# Tuning a nanobody against the phosphocarrier protein HPr

The starting design was a nanobody modelled with all three CDR loops against a largely helical face of the phosphocarrier protein HPr, from an unclassified Candidatus Omnitrophota. Every structure and binding outcome here was computed, and none was measured.

Target: MDSSTLVGMVVEHAETTQAKRSITVPCRLGMHLRVAALVVTMARNFQSDIQLCSNRLCVSAKSMLGMLELAAVRGKRLSLVARGADADRAVQVIADLFESKDVLCKGELTDEEVVDGHA

Starting nanobody: QVQLQESGGGLVQAGGSLRLSCAASEHISLFAALGWFRQAPGKEREFVAAIDQVRDKTYYADSVKGRFTISRDNAKRTQYLQMSSLKPEDTAVYYCAAAYSNKNVNSPESYDYWGQGTQVTVSS

This is the structural model for those sequences.
């Protein structure tokens, strides 16, 4: 029995793994450079294609320019879609990042911190 | 913001065992790589072990294969290095590390956060 024939048929039927999750931008200053860079870094760990979609605009989560084009503000709901062998894991990890405000939005100053920073 | 703290170091005789722990101030499930490095006096920091959490693969330096085991417990926000059959050559300060990228998990430059280090001394 030729294993290459079985692999070809299995690959055709099993190749399509897609995962989807709604996420919300948690950072006070929105999807600025530091936020986008961390998302891109983490998305690039995965083999799957990963997209974030705002209405009809979909961008690659692996593209810094794409991420900035979203211009997503705090509270903006985005659709997170991944397709590939590790799609379920990719969606879980990226969604968890968006739920981890202290990690994703690190370095944002509050109004209180700005006032207290007098010298 | 992420802080890592090693514990479990100390003095042990050759052939003995130690278990190092590394507690994180944040959930470690977000990191793509968890690692251990060591530095002996007068030597450069060298790779010991790593977990690529994306691929679920572990890596070991040749000098420790079969003697050391890296693991983690995400619920406890802790990674571990179980060291067995210790040799005087294993004497070093051991550092845990974590990274958001799984690129080059055996390179210190790939890691974003580091612990302060814990001394392991293996006497003859």
């Amino acid at each position: 029995m030729d294993s290459s024939t079985l692999v070809g048929m299995v690959v055709e039927h099993a190749e399509t793994t897609q995962a989807k999750r709604s996420i919300t931008v948690p950072c006070r200053l929105g999807m600025h450079l530091r936020v986008a860079a961390l998302v891109v870094t983490m998305a690039r760990n995965f083999q799957s294609d990963i997209q974030l979609c705002s209405n009809r605009l979909c961008v690659s989560a692996k593209s810094m320019l794409g991420m900035l084009e979203l211009a997503a503000v705090r509270g903006k709901r985005l659709s997170l879609v991944a397709r590939g062998a590790d799609a379920d894991r990719a969606v879980q990890v990226i969604a968890d990042l968006f739920e981890s405000k202290d990690v994703l939005c690190k370095g944002e100053l509050t109004d209180e911190e700005v006032v207290d920073g007098h010298a | 913001q992420v802080q890592l703290q090693e514990s479990g170091g100390g003095l042990v005789q050759a052939g003995g065992s130690l278990r190092l722990s590394c507690a994180a101030s944040e959930h470690i499930s977000l990191f793509a790589a968890l690692g251990w490095f060591r530095q002996a006096p007068g030597k450069e920091r060298e790779f010991v072990a790593a977990i690529d959490q994306v691929r679920d693969k572990t890596y070991y330096a040749d000098s420790v294969k079969g003697r050391f085991t890296i693991s983690r417990d995400n619920a406890k926000r802790t990674q571990y290095l179980q060291m067995s059959s210790l040799k005087p050559e294993d004497t070093a300060v051991y550092y845990c590390a974590a990274a958001y990228s799984n690129k080059n998990v055996n390179s210190p430059e790939s890691y974003d956060y580091w612990g302060q280090g814990t001394q392991v001394t293996v006497s003859s």

Residues are numbered sequentially along each chain, not by an antibody scheme. The nanobody's Leu30 in CDR1 and Tyr100 in CDR3 shared a hydrophobic patch around the target's Met42 and Val103. Tyr100 and its loop neighbour Asn102 made backbone hydrogen bonds to target Asn45. In CDR2, Val54 rested on target Asn45 and Phe46, while Gln53 and Asp56 engaged target Arg89.

## Round 1: leucine 30 to threonine

Changing leucine 30 to threonine gave a design predicted to bind far worse. The leucine had nestled against the target's Met42, Asp96, Leu97 and Val103, and without it the nanobody could not be placed reliably. Threonine is shorter and more polar, so it probably covered this mostly greasy surface poorly.

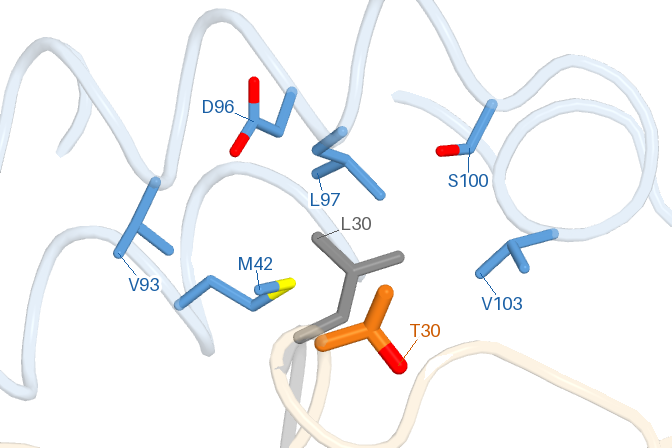
Leucine 30 (gray) to threonine (orange), overlaid on the earlier pose, with target residues including Met42, Leu97 and Val103 in blue. Dashes in these pictures mark polar contacts in a single prediction; the text counts only contacts that most of the models share.

## Round 2: arginine 55 to glycine, tyrosine 100 to leucine

Arginine 55 to glycine and tyrosine 100 to leucine came together, and the variant was predicted to bind far worse. Arg55 in CDR2 had only grazed target Asn45, whereas the tyrosine had covered target Leu38, Met42 and Val103. No convincing complex emerged. The lost ring, a looser CDR2 or both could have been responsible.

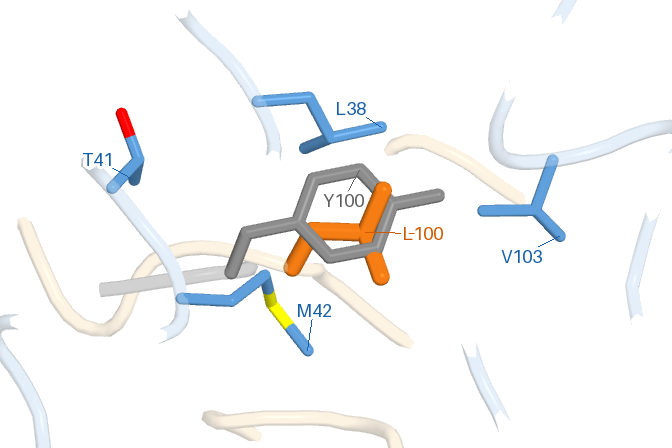
Tyrosine 100 to leucine, beside target Leu38, Thr41, Met42 and Val103.

## Round 3: tyrosine 100 to threonine, serine 101 to asparagine

With tyrosine 100 to threonine and serine 101 to asparagine, the nanobody was predicted to bind much worse. Its position on HPr became uncertain. Threonine probably could not span the patch the tyrosine had covered, and asparagine may have crowded the spot where serine brushed target Thr41 and Asn45. The two effects could not be separated.

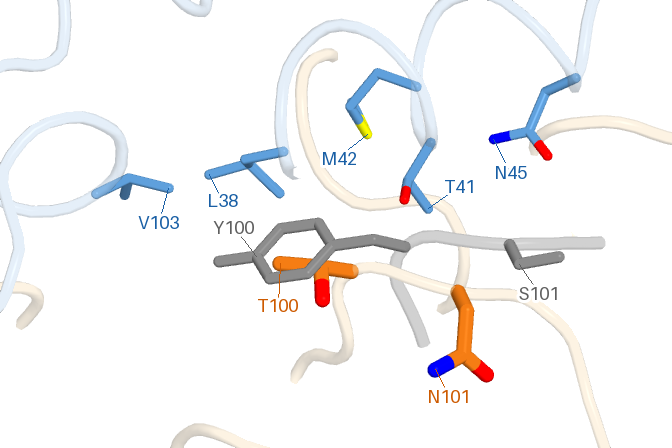
Tyrosine 100 to threonine and serine 101 to asparagine, near target Leu38, Thr41, Met42 and Asn45.

## Round 4: leucine 30 to asparagine, tyrosine 100 to isoleucine

Pairing leucine 30 to asparagine with tyrosine 100 to isoleucine made predicted binding far worse. Both original residues had leaned on target Met42 and Val103, and the variant had no dependable pose. A polar amide and a smaller, branched side chain plausibly fitted this patch badly, though neither could be singled out.

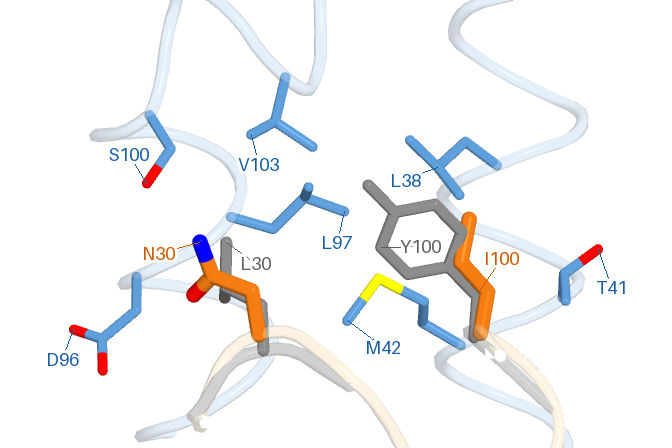
Leucine 30 to asparagine and tyrosine 100 to isoleucine, overlaid on the earlier pose by target Leu38, Met42, Leu97 and Val103.

## Round 5: glutamine 53 to leucine

The variant carrying glutamine 53 to leucine was predicted to bind far worse. This CDR2 residue had made a backbone hydrogen bond to target Arg89, and afterwards the complex could not be modelled with confidence. Leucine offers the same backbone groups, so that contact did not explain the loss.

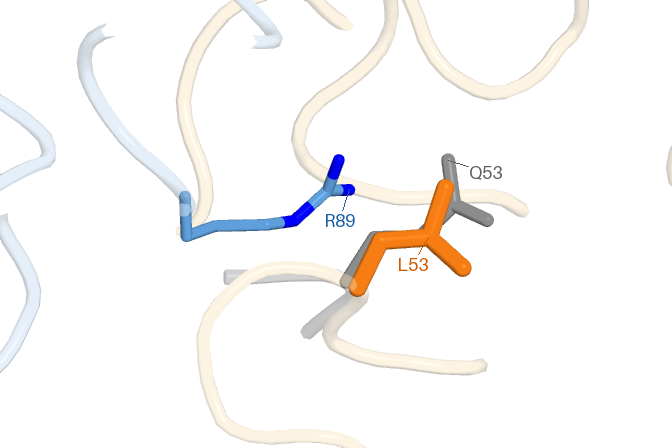
Glutamine 53 to leucine, next to target Arg89.

## Round 6: leucine 30 to phenylalanine

After changing leucine 30 to phenylalanine, the design was predicted to bind much worse. No clear arrangement replaced the leucine's fit among target Met42, Asp96, Leu97 and Val103. Since a larger hydrophobic residue fared badly, as the polar ones had, the site seemed to select for shape as well as greasiness.

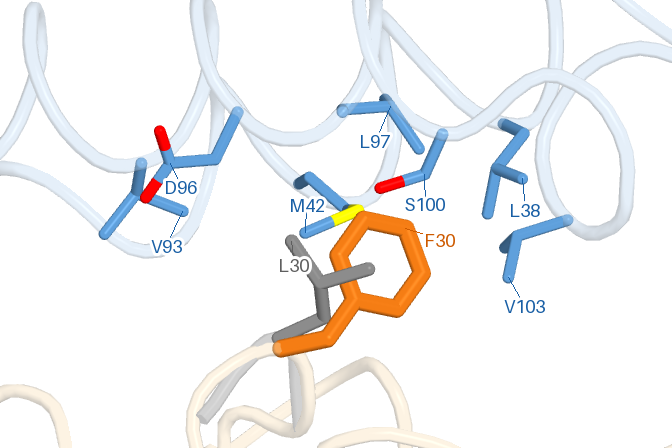
Leucine 30 to phenylalanine, superimposed on the earlier pose among target Met42, Asp96, Leu97 and Val103.

## Round 7: lysine 103 to glutamine

Lysine 103 to glutamine produced a nanobody predicted to bind better. The CDR3 lysine had made no consistent contact, while the glutamine lightly touched target Arg44. Removing a positive charge near that arginine may have eased repulsion. This variant replaced the starting nanobody as the working design.

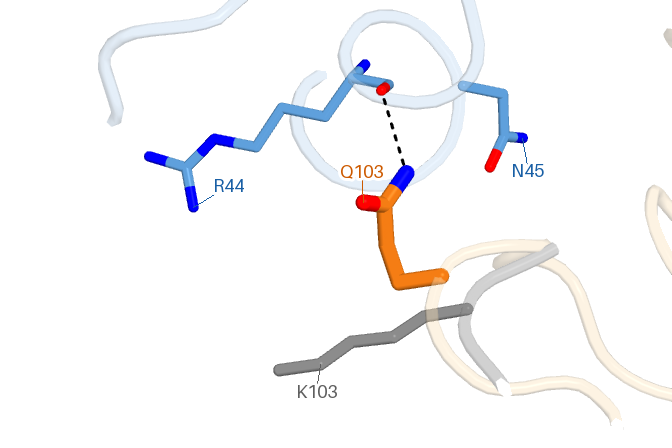
Lysine 103 to glutamine, with target Arg44 and Asn45.

## Round 8: asparagine 102 to aspartate

With asparagine 102 to aspartate, the nanobody was predicted to bind worse than the working design. The new residue kept the backbone hydrogen bond to target Asn45 but no longer packed against it. Elsewhere, the nanobody's Glu26 came close to the target's Asp102, bringing two negative charges together. Either change may have contributed, and the asparagine stayed.

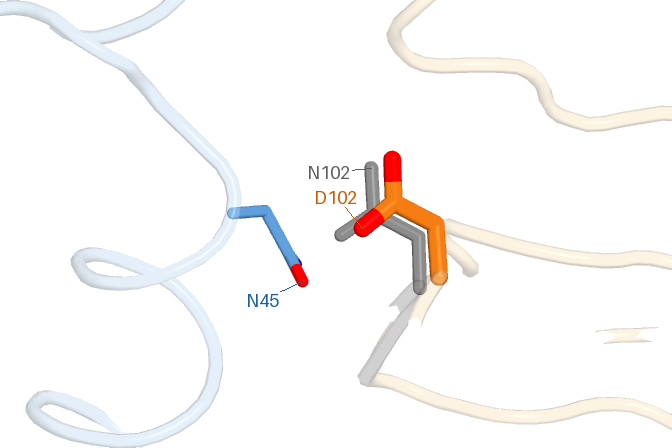
Asparagine 102 to aspartate, alongside target Asn45.

## Round 9: aspartate 52 to asparagine, glutamine 53 to leucine

Combining aspartate 52 to asparagine with glutamine 53 to leucine gave a design predicted to bind better, and both substitutions were carried forward. Locally, little changed: position 52 still lacked a stable contact, and Leu53 kept the backbone hydrogen bond to target Arg89.

Farther away, the nanobody's His27 gained a hydrogen bond to target Asp102 and packing against target Val103, although its neighbour Glu26 approached that same aspartate. The nanobody's Val54 lost contact with target Asn45, and its Tyr113 lost a hydrogen bond to target Lys106. Leu53 alone had fared badly in round 5, so its effect apparently depended on Asn52, Gln103 or both.

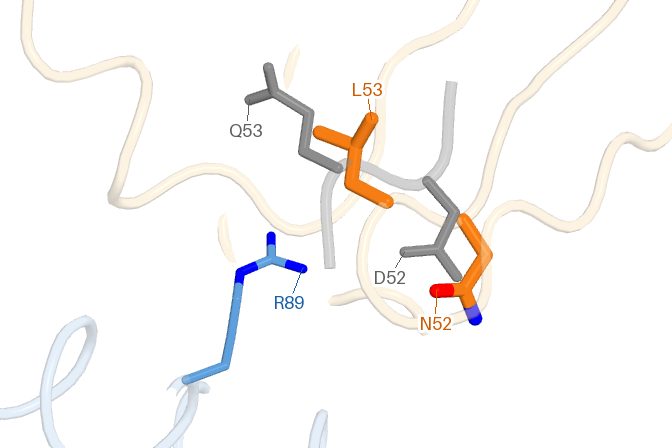
Aspartate 52 to asparagine and glutamine 53 to leucine, with target Arg89.

## Round 10: asparagine 102 to proline

Asparagine 102 to proline left the design predicted to bind far worse. The asparagine had lain against target Asn45, hydrogen bonding through its own backbone and to the target's. With proline, no trustworthy pose was found. Proline lacks a backbone NH and restricts loop shape, which probably disrupted this arrangement.

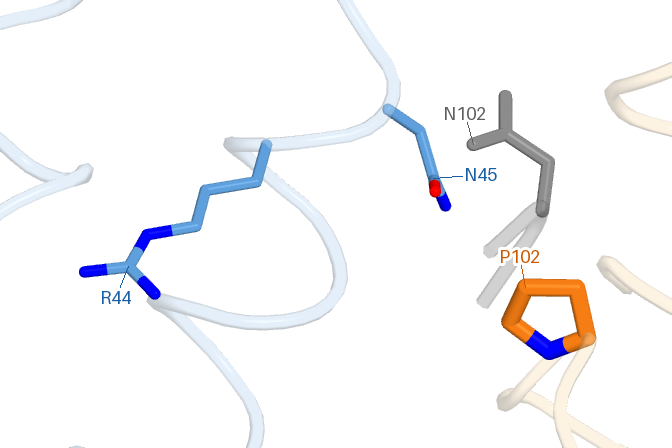
Asparagine 102 to proline, near target Arg44 and Asn45.

## Round 11: arginine 55 to glycine

Tried alone, arginine 55 to glycine made predicted binding far worse. The arginine had only skimmed target Gln47, too little to explain why the nanobody's placement became unclear. Glycine may have made CDR2 too flexible. The result also cautioned against blaming round 2 solely on the lost tyrosine.

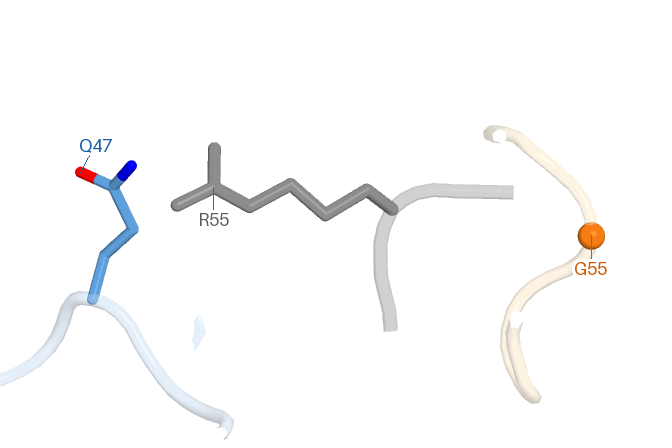
Arginine 55 to glycine, overlaid on the earlier pose beside target Gln47.

## Round 12: isoleucine 28 to threonine

The design with isoleucine 28 to threonine was predicted to bind better and became the working design. Neither residue at this CDR1 position touched HPr consistently, so contacts offered no explanation. A smaller, polar side chain may have suited the solvent or the loop's shape.

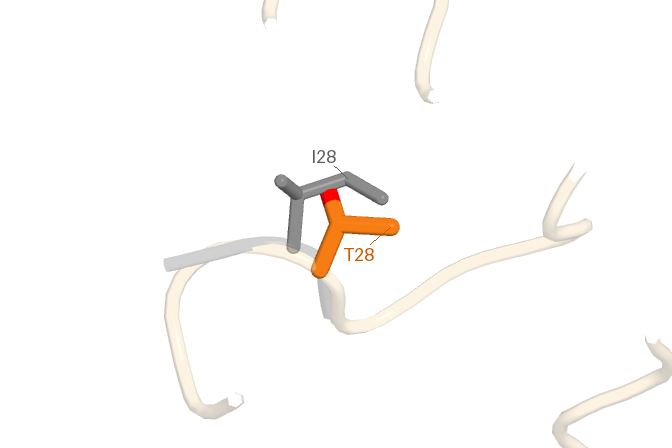
Isoleucine 28 to threonine, with no target residue near enough to draw.

## Round 13: tyrosine 100 to aspartate

Switching tyrosine 100 to aspartate yielded a variant predicted to bind much worse. The ring had lain across target Leu38, Met42 and Val103, and its replacement left the binding mode unresolved. A short, charged side chain would cover little of that patch and would probably be costly to bury there.

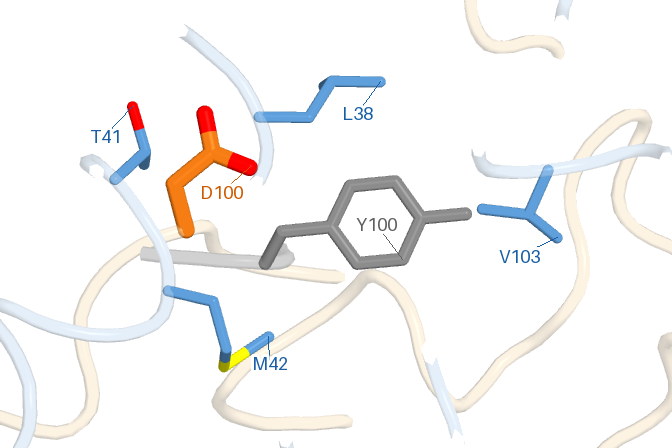
Tyrosine 100 to aspartate, by target Leu38, Thr41, Met42 and Val103.

## Round 14: valine 54 to lysine

With valine 54 to lysine, the nanobody was predicted to bind far worse. The lysine preserved the valine's contact with target Phe46 and added a salt bridge to target Asp86. However, the nanobody lost Leu53's backbone hydrogen bond to target Arg89, along with Ala32's packing against target Asn45 and Asn102's hydrogen bond to that residue's backbone. Accommodating the long side chain seemingly cost more than the salt bridge returned.

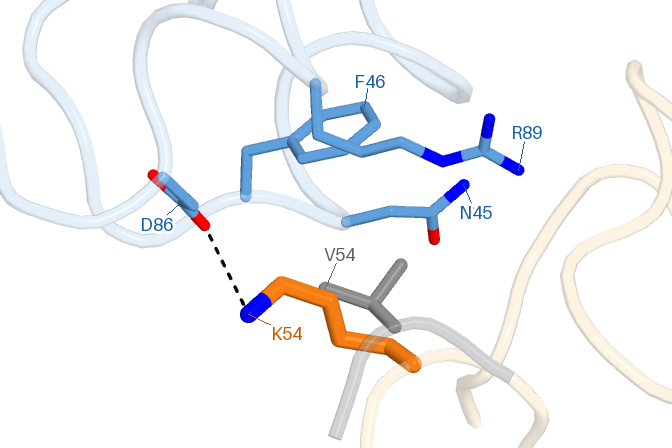
Valine 54 to lysine, among target Asn45, Phe46, Asp86 and Arg89.

## Round 15: serine 101 to leucine

Serine 101 to leucine gave a nanobody predicted to bind far worse. The serine had made glancing contact with target Thr41 and Asn45, and the variant could not be positioned with any certainty. As round 3 had hinted, this stretch of CDR3 may have had little room for bulk.

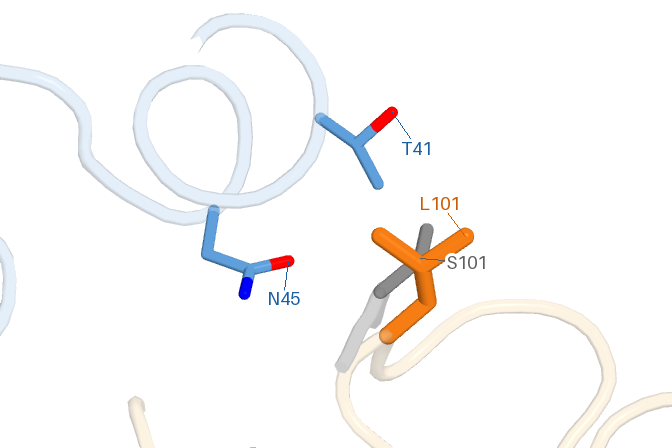
Serine 101 to leucine, beside target Thr41 and Asn45.

## The final design

The best design came from round 12 and was predicted to bind far better than the start. It carried isoleucine 28 to threonine, aspartate 52 to asparagine, glutamine 53 to leucine and lysine 103 to glutamine.

Final nanobody: QVQLQESGGGLVQAGGSLRLSCAASEHTSLFAALGWFRQAPGKEREFVAAINLVRDKTYYADSVKGRFTISRDNAKRTQYLQMSSLKPEDTAVYYCAAAYSNQNVNSPESYDYWGQGTQVTVSS

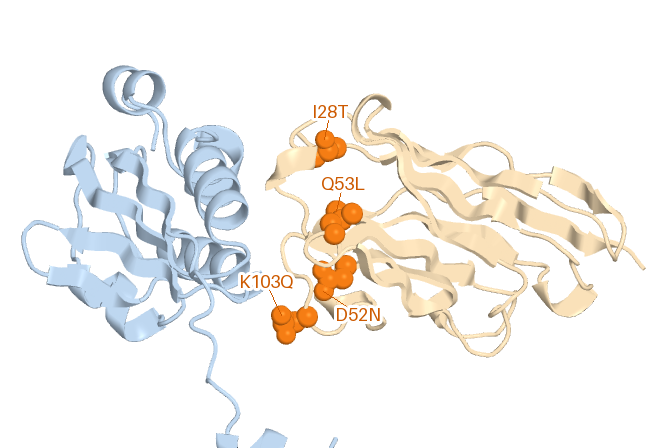
The final complex, with HPr in pale blue, the nanobody in pale orange and the substituted side chains as orange spheres.

## What HPr wanted from a binder

The predictions favored leucine at nanobody position 30 and tyrosine at 100 to cover the target's hydrophobic patch, with asparagine at 102 holding target Asn45. In CDR2, they favored a compact valine at 54 against target Phe46 and a backbone hydrogen bond from 53 to target Arg89. The nanobody's His27 and Ser29 completed the final interface with hydrogen bonds to target Asp102 and Asp96, respectively.

The predicted gains came from around this core: neutral glutamine at nanobody position 103, threonine at 28, and Asn52 together with Leu53. The changes to avoid were polar residues or phenylalanine at 30, aspartate at 100, bulk at 101, aspartate or proline at 102, lysine at 54 and glycine at 55.